# Nanobody substitutions against a CENP-V/GFA domain protein

The target, a CENP-V/GFA domain-containing protein from Sordariomycetes, posed a problem of mixed chemistry. At this site, strands bearing aliphatic and aromatic side chains lay beside loops bearing charges and exposed backbone. A binder had to cover the nonpolar surface while finding partners for the polar groups it took away from water.

Target sequence: MDARCQCGQIAFKTPLPKPLALYICHCSSCRRQASSAFGTSAIFPRFRLPNMDLLSVYARPTASGHTLYCYFCRNCGTRLIHATPSKDVVSVKGGCIEGLDWSKAVHIWTKSAMVPIPEGSETHSEDNTSSSFRSASTSTSSSAGSPEAHYRETQEMLDQPNDEPAPSSEADRAGGPVVGACELSG

Starting binder, a 123-residue nanobody (VHH): EVKLVESGGGLVQPGGSLRLSCAASGGTSSYDAMGWYRQTPGKQRDLVADISYGGSTYYGDSVKGRFTISRDNTKNTVYLQMNSLKPEDTAVYYCARSRGPLPGTDASDWPYWGQGTQVTVSS

The two are predicted to dock like this:
């Protein structure tokens, strides 16, 4: 699939013709990150980046204790890719990709949704921790490189910021996922 | 400030072996991908190998099976074990470090480089 930043200086092809998973997150942290009513994540296997000298990285802690690396275009600011060390998957921001099938997106943190969610969508009020069943049923399972293994790594890529909003963020905690609500923290 | 220091280059006979080292210091993350490129006069830098923090590796076609990249995350050091060396392996070898855990696609995509170390394979 073709992906690009707003200014077009960073353009690349995704490593697969469709994502391993597609998420729409309605939490307040994802809304702020995207400057939008929701955040989007298309999960792909790790791949090599073009034009890395044109990218900047924002690194932040996550609830599960790992560091999330957020790549964005140095020129136009477009957020493109989120990655964690030691994971076989990355999150490509869905708004940057042409041709995604949004009818298959899993909506998470819907309790904080600012917009209507299409009827018939898979929804979760908070994170996708109950999706361990769905991970087991997503495809034919095998011992190595199984869809379940990729799915669990995918959930960690959706981990929300764990900066301390706890004291002053009662409204944010109500409207956005904090660490323990994310499927990645268990 | 990011610094990359290569060592271990030299002169070796065909069929011989060398081990290159690259010590990385500075920067905001120890999780960066690291790699080796090589360059002959008048040509672009060619990928030799790269390695993620978690140990996932990628090799250029001309060195598969002969070269092994490894890293010691406690020392922020990447190694290149070069076996069965051929005259066409003669080049300046450069250490590269990415920005974040993902490697660059080719040489122009990596932001940080060492000074290079000469490897010469001749009888």
């Amino acid at each position: 699939m073709d992906a690009r930043c707003q200014c077009g200086q960073i353009a690349f092809k995704t490593p697969l013709p469709k994502p391993l998973a597609l998420y729409i997150c309605h939490c307040s942290s994802c809304r702020r990150q995207a400057s939008s009513a929701f955040g989007t994540s298309a999960i792909f296997p790790r791949f090599r980046l073009p034009n890395m000298d044109l990218l900047s990285v924002y690194a932040r802690p996550t609830a599960s204790g790992h560091t999330l690396y957020c790549y964005f275009c140095r020129n136009c600011g477009t957020r493109l890719i989120h990655a964690t060390p030691s994971k076989d998957v990355v999150s490509v921001k869905g708004g940057c990709i042409e041709g995604l099938d949004w009818s298959k997106a899993v909506h998470i943190w819907t309790k904080s949704a600012m917009v209507p969610i299409p009827e018939g969508s898979e929804t979760h009020s908070e994170d996708n921790t109950s999706s361990s069943f769905r991970s087991a049923s997503t495809s034919t399972s095998s011992s190595a490189g199984s869809p379940e293994a990729h799915y669990r790594e995918t959930q960690e890529m959706l981990d929300q910021p764990n900066d301390e909003p706890a004291p002053s963020s009662e409204a944010d905690r109500a409207g956005g996922p904090v660490v323990g609500a994310c499927e990645l923290s268990g | 400030e990011v610094k990359l220091v290569e060592s271990g280059g030299g002169l070796v006979q065909p069929g011989g072996s060398l081990r290159l080292s690259c010590a990385a210091s500075g920067g905001t993350s120890s999780y960066d991908a690291m790699g080796w490129y090589r360059q002959t006069p008048g040509k672009q830098r060619d990928l030799v190998a790269d390695i993620s923090y978690g140990g996932s590796t990628y090799y250029g076609d001309s060195v598969k099976g002969r070269f092994t990249i490894s890293r010691d995350n406690t020392k922020n050091t990447v190694y290149l074990q070069m076996n069965s060396l051929k005259p066409e392996d003669t080049a300046v070898y450069y250490c590269a470090r990415s920005r974040g855990p993902l490697p660059g696609t080719d040489a122009s995509d990596w932001p940080y480089w060492g000074q290079g170390t000469q490897v010469t394979v001749s009888s």

Residues are numbered sequentially along each chain, not by an antibody scheme. All structures and binding outcomes described here were predicted computationally, and none was measured.

## 1. Gly100Ser

Gly100Ser gave a design predicted to bind more poorly than the running best, at this point the starting nanobody. In CDR3, Gly100 had only grazed target Tyr69 and Tyr71, and the serine design could not be placed reliably. The loop may have needed glycine's small size or backbone freedom.

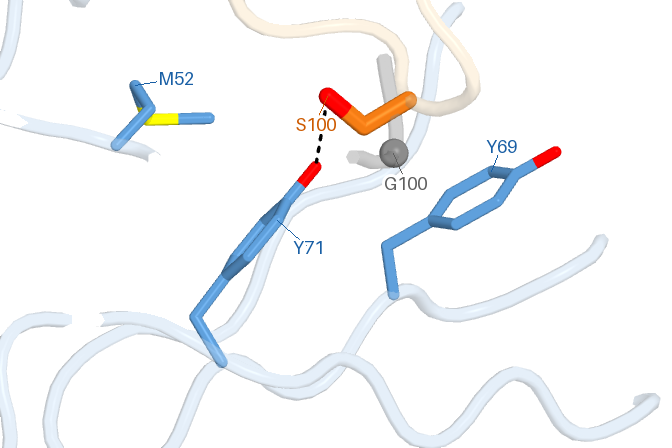
Gly100Ser is shown with the old side chain in gray, the new one in orange, and target Met52, Tyr69 and Tyr71 in blue. Dashes in these pictures mark polar contacts in a single prediction; the text counts only contacts that most of the models share.

## 2. Pro103Leu

For Pro103Leu, the predicted change in binding was a decrease from the start. This CDR3 proline had rested against target Arg48 and formed a backbone-to-backbone hydrogen bond with target Leu49. No dependable binding geometry emerged with leucine, whose bulk may have hindered that close approach of the two backbones.

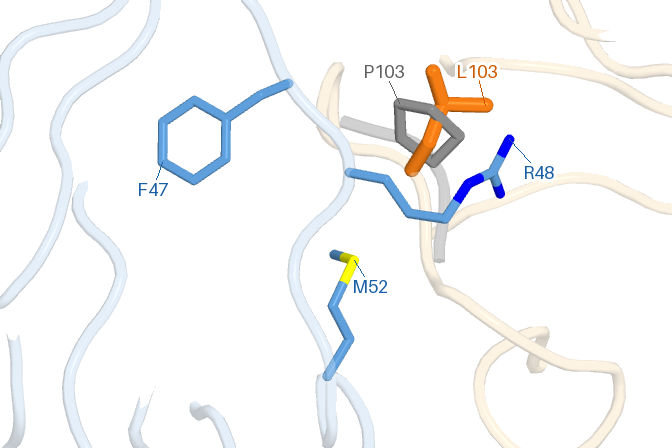
Pro103Leu is shown with target Phe47, Arg48 and Met52.

## 3. Gly104Trp

Gly104Trp loosened the binder's modelled hold, so the start remained the running best. The backbone of Gly104, in CDR3, had hydrogen-bonded to target Arg48. The new contacts were uncertain, but a large indole was plausibly hard to accommodate in a stretch of loop so close to the target.

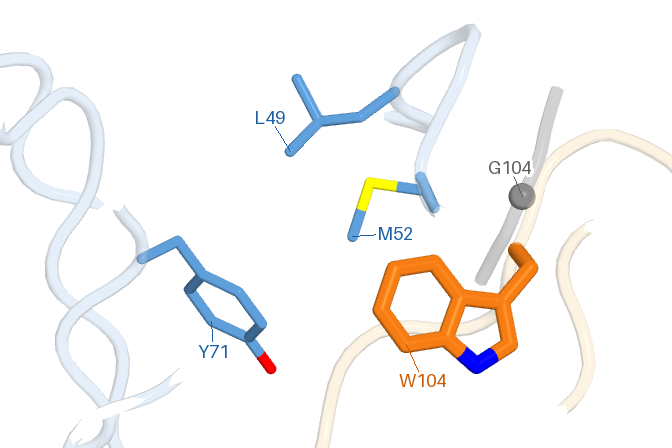
Gly104Trp is shown with target Leu49, Met52 and Tyr71.

## 4. Ser29Val and Ser98Met

The design with Ser29Val and Ser98Met behaved in the predictions as a poorer binder than the start. Ser29 in CDR1 had touched and hydrogen-bonded to target Tyr69, while Ser98 in CDR3 had lain against target Met52. Valine lacks serine's hydroxyl and methionine needs more room. With no reliable model of the complex and neither substitution tried alone, the loss could not be assigned to either.

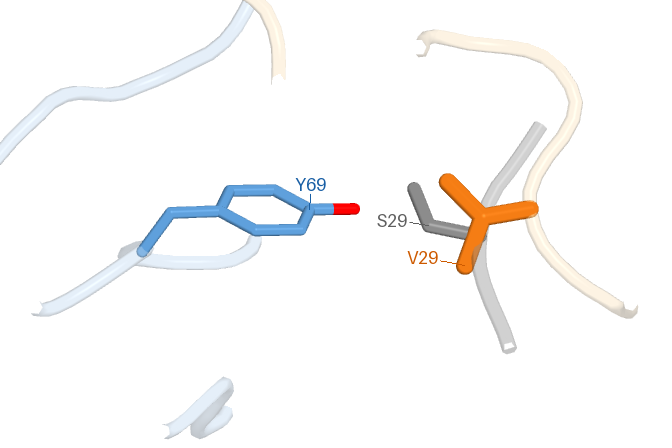
Ser29Val is shown with target Tyr69, with the variant laid onto the earlier design's pose.

## 5. Pro103Ala

Set against the start, Pro103Ala was a stronger predicted binder and became the running best. Alanine gave up proline's packing against target Arg48 but kept the backbone hydrogen bond to target Leu49. Binder Tyr58 now met target Arg48, and binder Thr105 bonded to that arginine through its own backbone, replacing a bond to the arginine's backbone. Binder Ser98 and Arg99 stopped packing against target Met52.

Taken with the leucine result, this suggested that a small side chain let neighboring residues settle more favorably around the arginine.

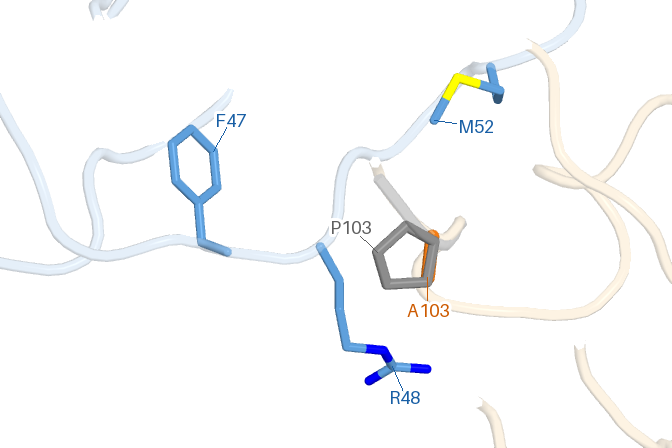
Pro103Ala is shown with target Phe47, Arg48 and Met52.

## 6. Leu102Trp

In short, Leu102Trp was predicted to be far worse than the running best, which now carried Ala103. Leu102 in CDR3 had nestled among target Arg46, Leu49, Tyr71 and Ala83, with its backbone hydrogen-bonded to that tyrosine. The tryptophan design had no well-defined placement, probably because the rigid rings were too large for this mostly nonpolar spot.

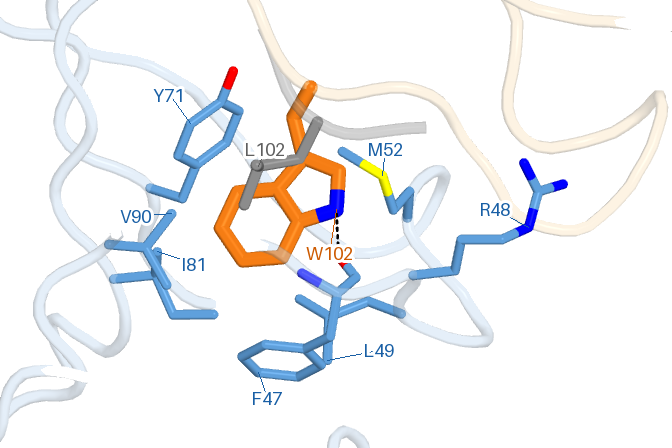
Leu102Trp is shown with target Phe47, Arg48, Leu49, Met52, Tyr71, Ile81 and Val90.

## 7. Tyr53Leu

With Tyr53Leu, the nanobody was expected to bind far more poorly than the running best. Tyr53 in CDR2 had lain against target Pro85, and the leucine design yielded no trustworthy complex. Aromatic faces pair well with proline rings, an interaction that a branched aliphatic side chain may have been unable to replace.

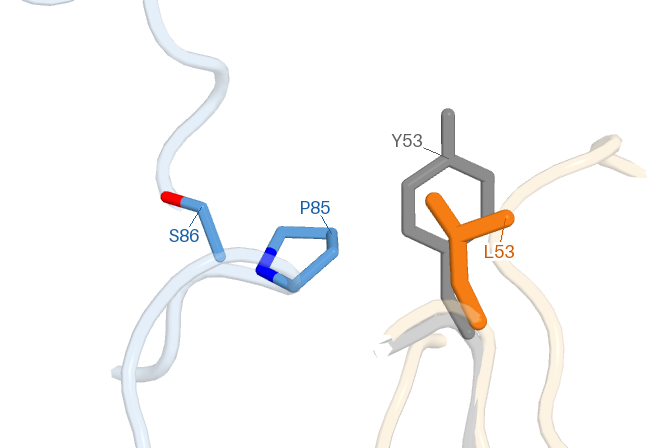
Tyr53Leu is shown with target Pro85 and Ser86.

## 8. Gly104Pro

For Gly104Pro, computed binding increased, and the substitution joined Ala103 in the running best. Proline kept the backbone hydrogen bond to target Arg48 and added packing against target Met52. Elsewhere, binder Ser52 met target Arg46. Binder Asp109 shifted its packing from target Pro50 to Asn51 and gained a hydrogen bond to the backbone of target Met52, while binder Thr105 lost its backbone bond to target Arg48.

Unlike tryptophan, proline may have supplied nonpolar contact without crowding, and it may also have stiffened the loop in a suitable shape.

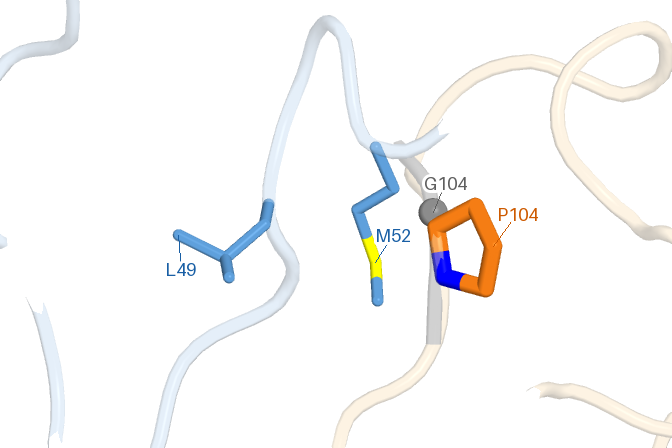
Gly104Pro is shown with target Leu49 and Met52.

## 9. Tyr31Val and Pro101Ile

Together, Tyr31Val and Pro101Ile made the predicted hold far looser than that of the running best. Tyr31 in CDR1 had contacted target Tyr69 and Pro85. Pro101 in CDR3 had sat against target Tyr69, Tyr71, Ala83 and Thr84, with a backbone hydrogen bond to target Arg46. The new design could not be positioned with confidence. Losing either ring could have spoiled the fit, and their effects were not separated.

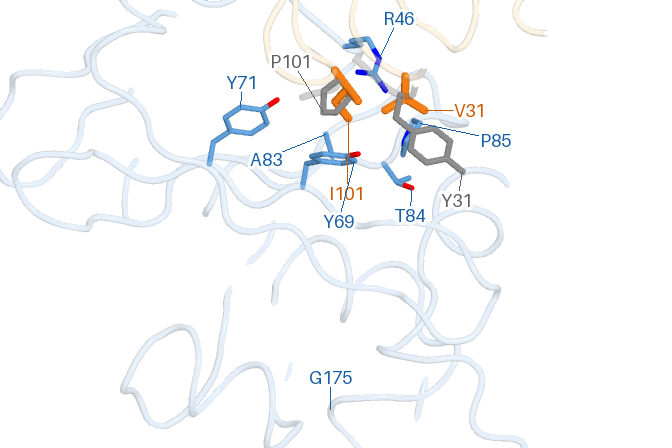
Tyr31Val and Pro101Ile are shown with target Arg46, Tyr69, Tyr71, Ala83, Thr84 and Pro85.

## 10. Tyr53Lys

Tyr53Lys behaved in the model as a severely compromised binder, leaving the running best unchanged. Binder Tyr53 had by now rested on both Pro85 and Ser86 of the target, whereas the lysine's contacts could not be established. A flexible, charged chain thus fared badly as leucine had, supporting the inference that this target loop suited a flat aromatic partner.

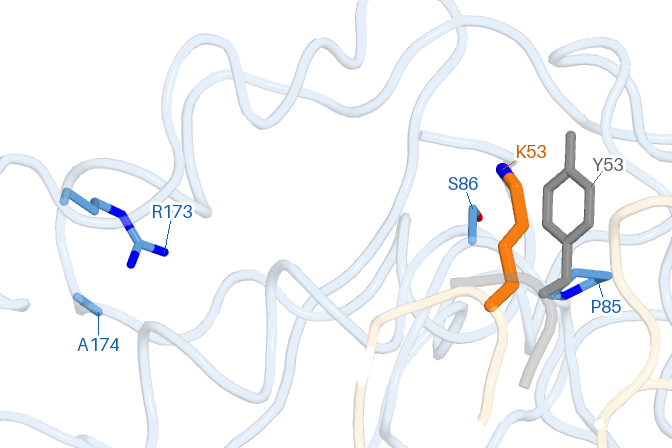
Tyr53Lys is shown with target Pro85, Ser86, Arg173 and Ala174.

## 11. Tyr31Glu and Tyr58His

The design with Tyr31Glu and Tyr58His was a far stronger predicted binder than the running best, and both substitutions were carried forward. Binder Glu31 stayed against target Pro85 and replaced packing on target Tyr69 with a hydrogen bond. In CDR2, His58 retained the contact with target Arg48 and added a hydrogen bond to it.

A carboxylate can accept a hydrogen bond from a tyrosine hydroxyl, as can neutral histidine from arginine. Better polar pairing therefore plausibly explained the gain, although each substitution's share was unknown.

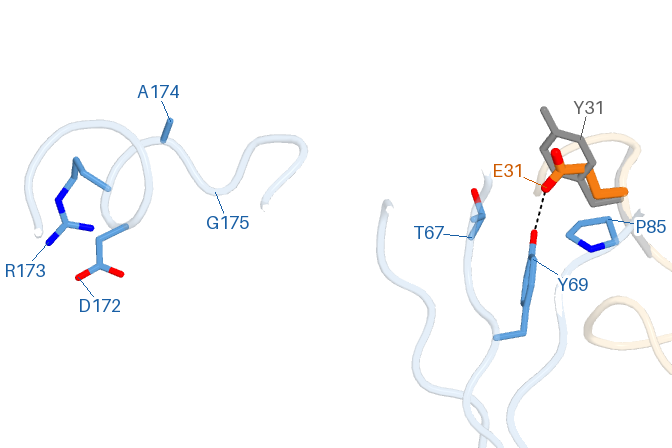
Tyr31Glu is shown with target Thr67, Tyr69, Pro85 and Asp172 through Gly175.

## 12. Gly54Tyr

In a word, the prediction for Gly54Tyr against the new running best was worse. Gly54 in CDR2 had only skimmed target Pro85 and Ser86, and tyrosine packed against both. However, binder Ser52 lost its contact with target Arg46, and binder Ser56 lost a hydrogen bond to target Asp88. The added packing apparently did not repay the disturbance to the rest of the loop.

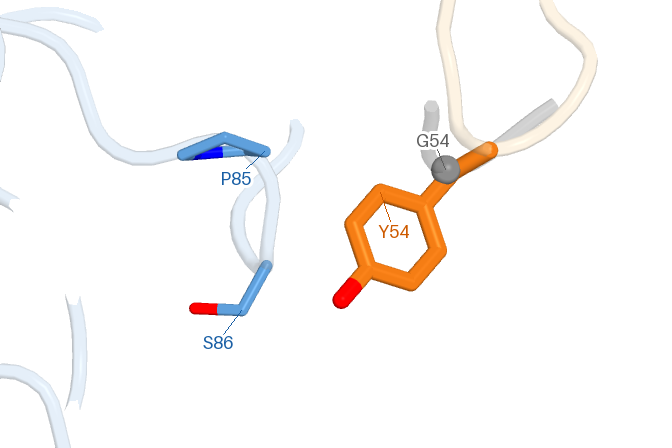
Gly54Tyr is shown with target Pro85 and Ser86.

## 13. Leu102Trp and Ala103Ser

Leu102Trp with Ala103Ser gave a far poorer predicted binder than the running best, with no credible bound arrangement. Binder Leu102 had contacted target Arg46, Leu49, Tyr71, Ala83 and Val90, and binder Ala103 had paired its backbone with that of target Leu49. Tryptophan alone had caused a large drop in design 6, so it probably sufficed here too. The serine's own effect remained unknown.

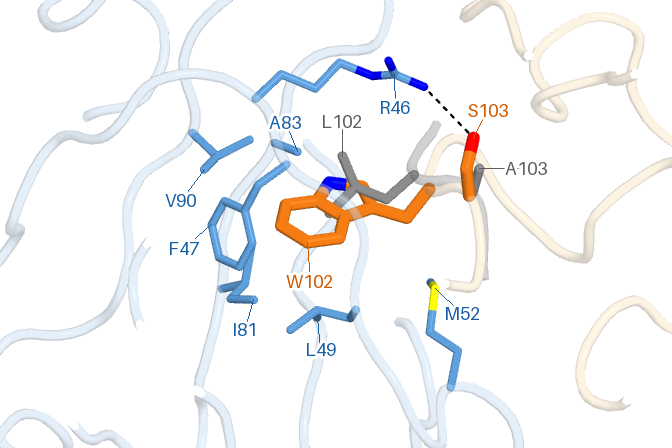
Leu102Trp and Ala103Ser are shown with target Arg46, Phe47, Leu49, Met52, Ile81, Ala83 and Val90.

## 14. Asp50Ser

For Asp50Ser, predicted binding decreased sharply from the running best. Asp50 in CDR2 had formed a salt bridge with target Arg48. The serine complex was too uncertain to interpret, but a short, neutral side chain cannot supply that charge pairing, which was the likely cause.

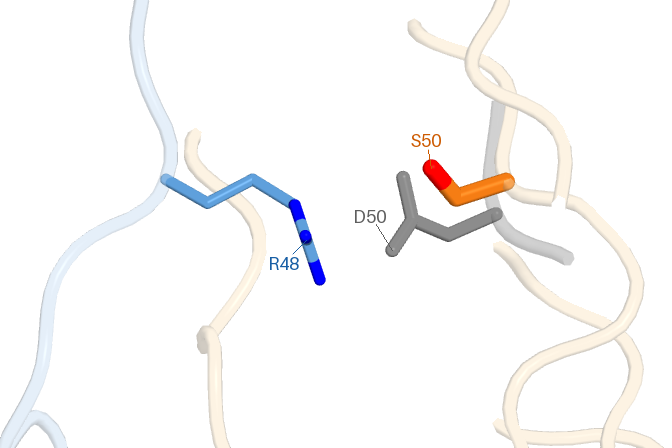
Asp50Ser is shown with target Arg48.

## 15. Leu102Ile

Leu102Ile left the modelled hold looser, and the running best stood. Isoleucine kept the packing against target Leu49, Tyr71 and Ala83 and the backbone bond to that tyrosine. It gained target Met52 but lost target Arg46 and Val90. The penalty was smaller than with tryptophan, yet it suggested that shape mattered even at equal size, since isoleucine branches nearer the backbone than leucine.

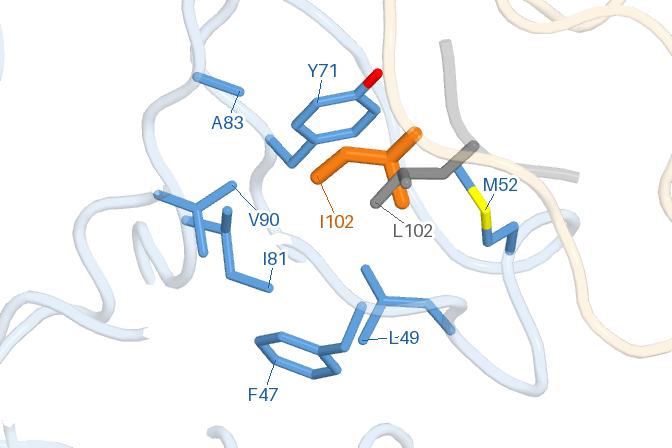
Leu102Ile is shown with target Phe47, Leu49, Met52, Tyr71, Ile81, Ala83 and Val90.

## The best design and what the predictions favored

Design 11 ranked best overall, carrying Tyr31Glu, Tyr58His, Pro103Ala and Gly104Pro. It was predicted to bind far better than the start, and its interface was modelled with moderate confidence.

Final sequence: EVKLVESGGGLVQPGGSLRLSCAASGGTSSEDAMGWYRQTPGKQRDLVADISYGGSTHYGDSVKGRFTISRDNTKNTVYLQMNSLKPEDTAVYYCARSRGPLAPTDASDWPYWGQGTQVTVSS

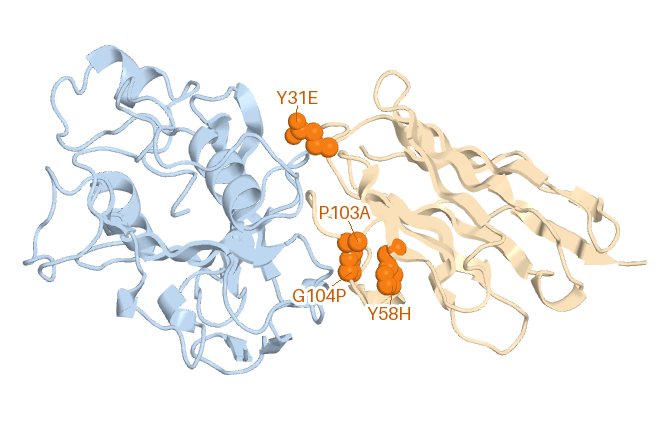
The final complex is shown with the target in pale blue, the binder in pale orange, and side chains that differ from the start as orange spheres.

The predictions favored a closely fitted CDR3, with binder Pro101 against target Tyr69 and Tyr71 and binder Leu102 reaching target Leu49, Ala83 and Val90. A small alanine at 103 and a compact proline at 104 suited the stretch through Thr105 whose backbone bonded to target Arg48 and Leu49.

Around this core, they favored an acidic residue at binder position 50 for target Arg48 and an aromatic tyrosine at 53 for target Pro85. Binder Glu31 and His58, favored as a pair, supplied hydrogen bonds to target Tyr69 and Arg48, while binder Ser29 and Ser56 bonded to target Tyr69 and Asp88.

In the binder, the predictions argued against bulky side chains at 54, 103 and 104, serine in place of Gly100, a larger or differently branched residue at 102, and removal of the ring at 53 or the charge at 50.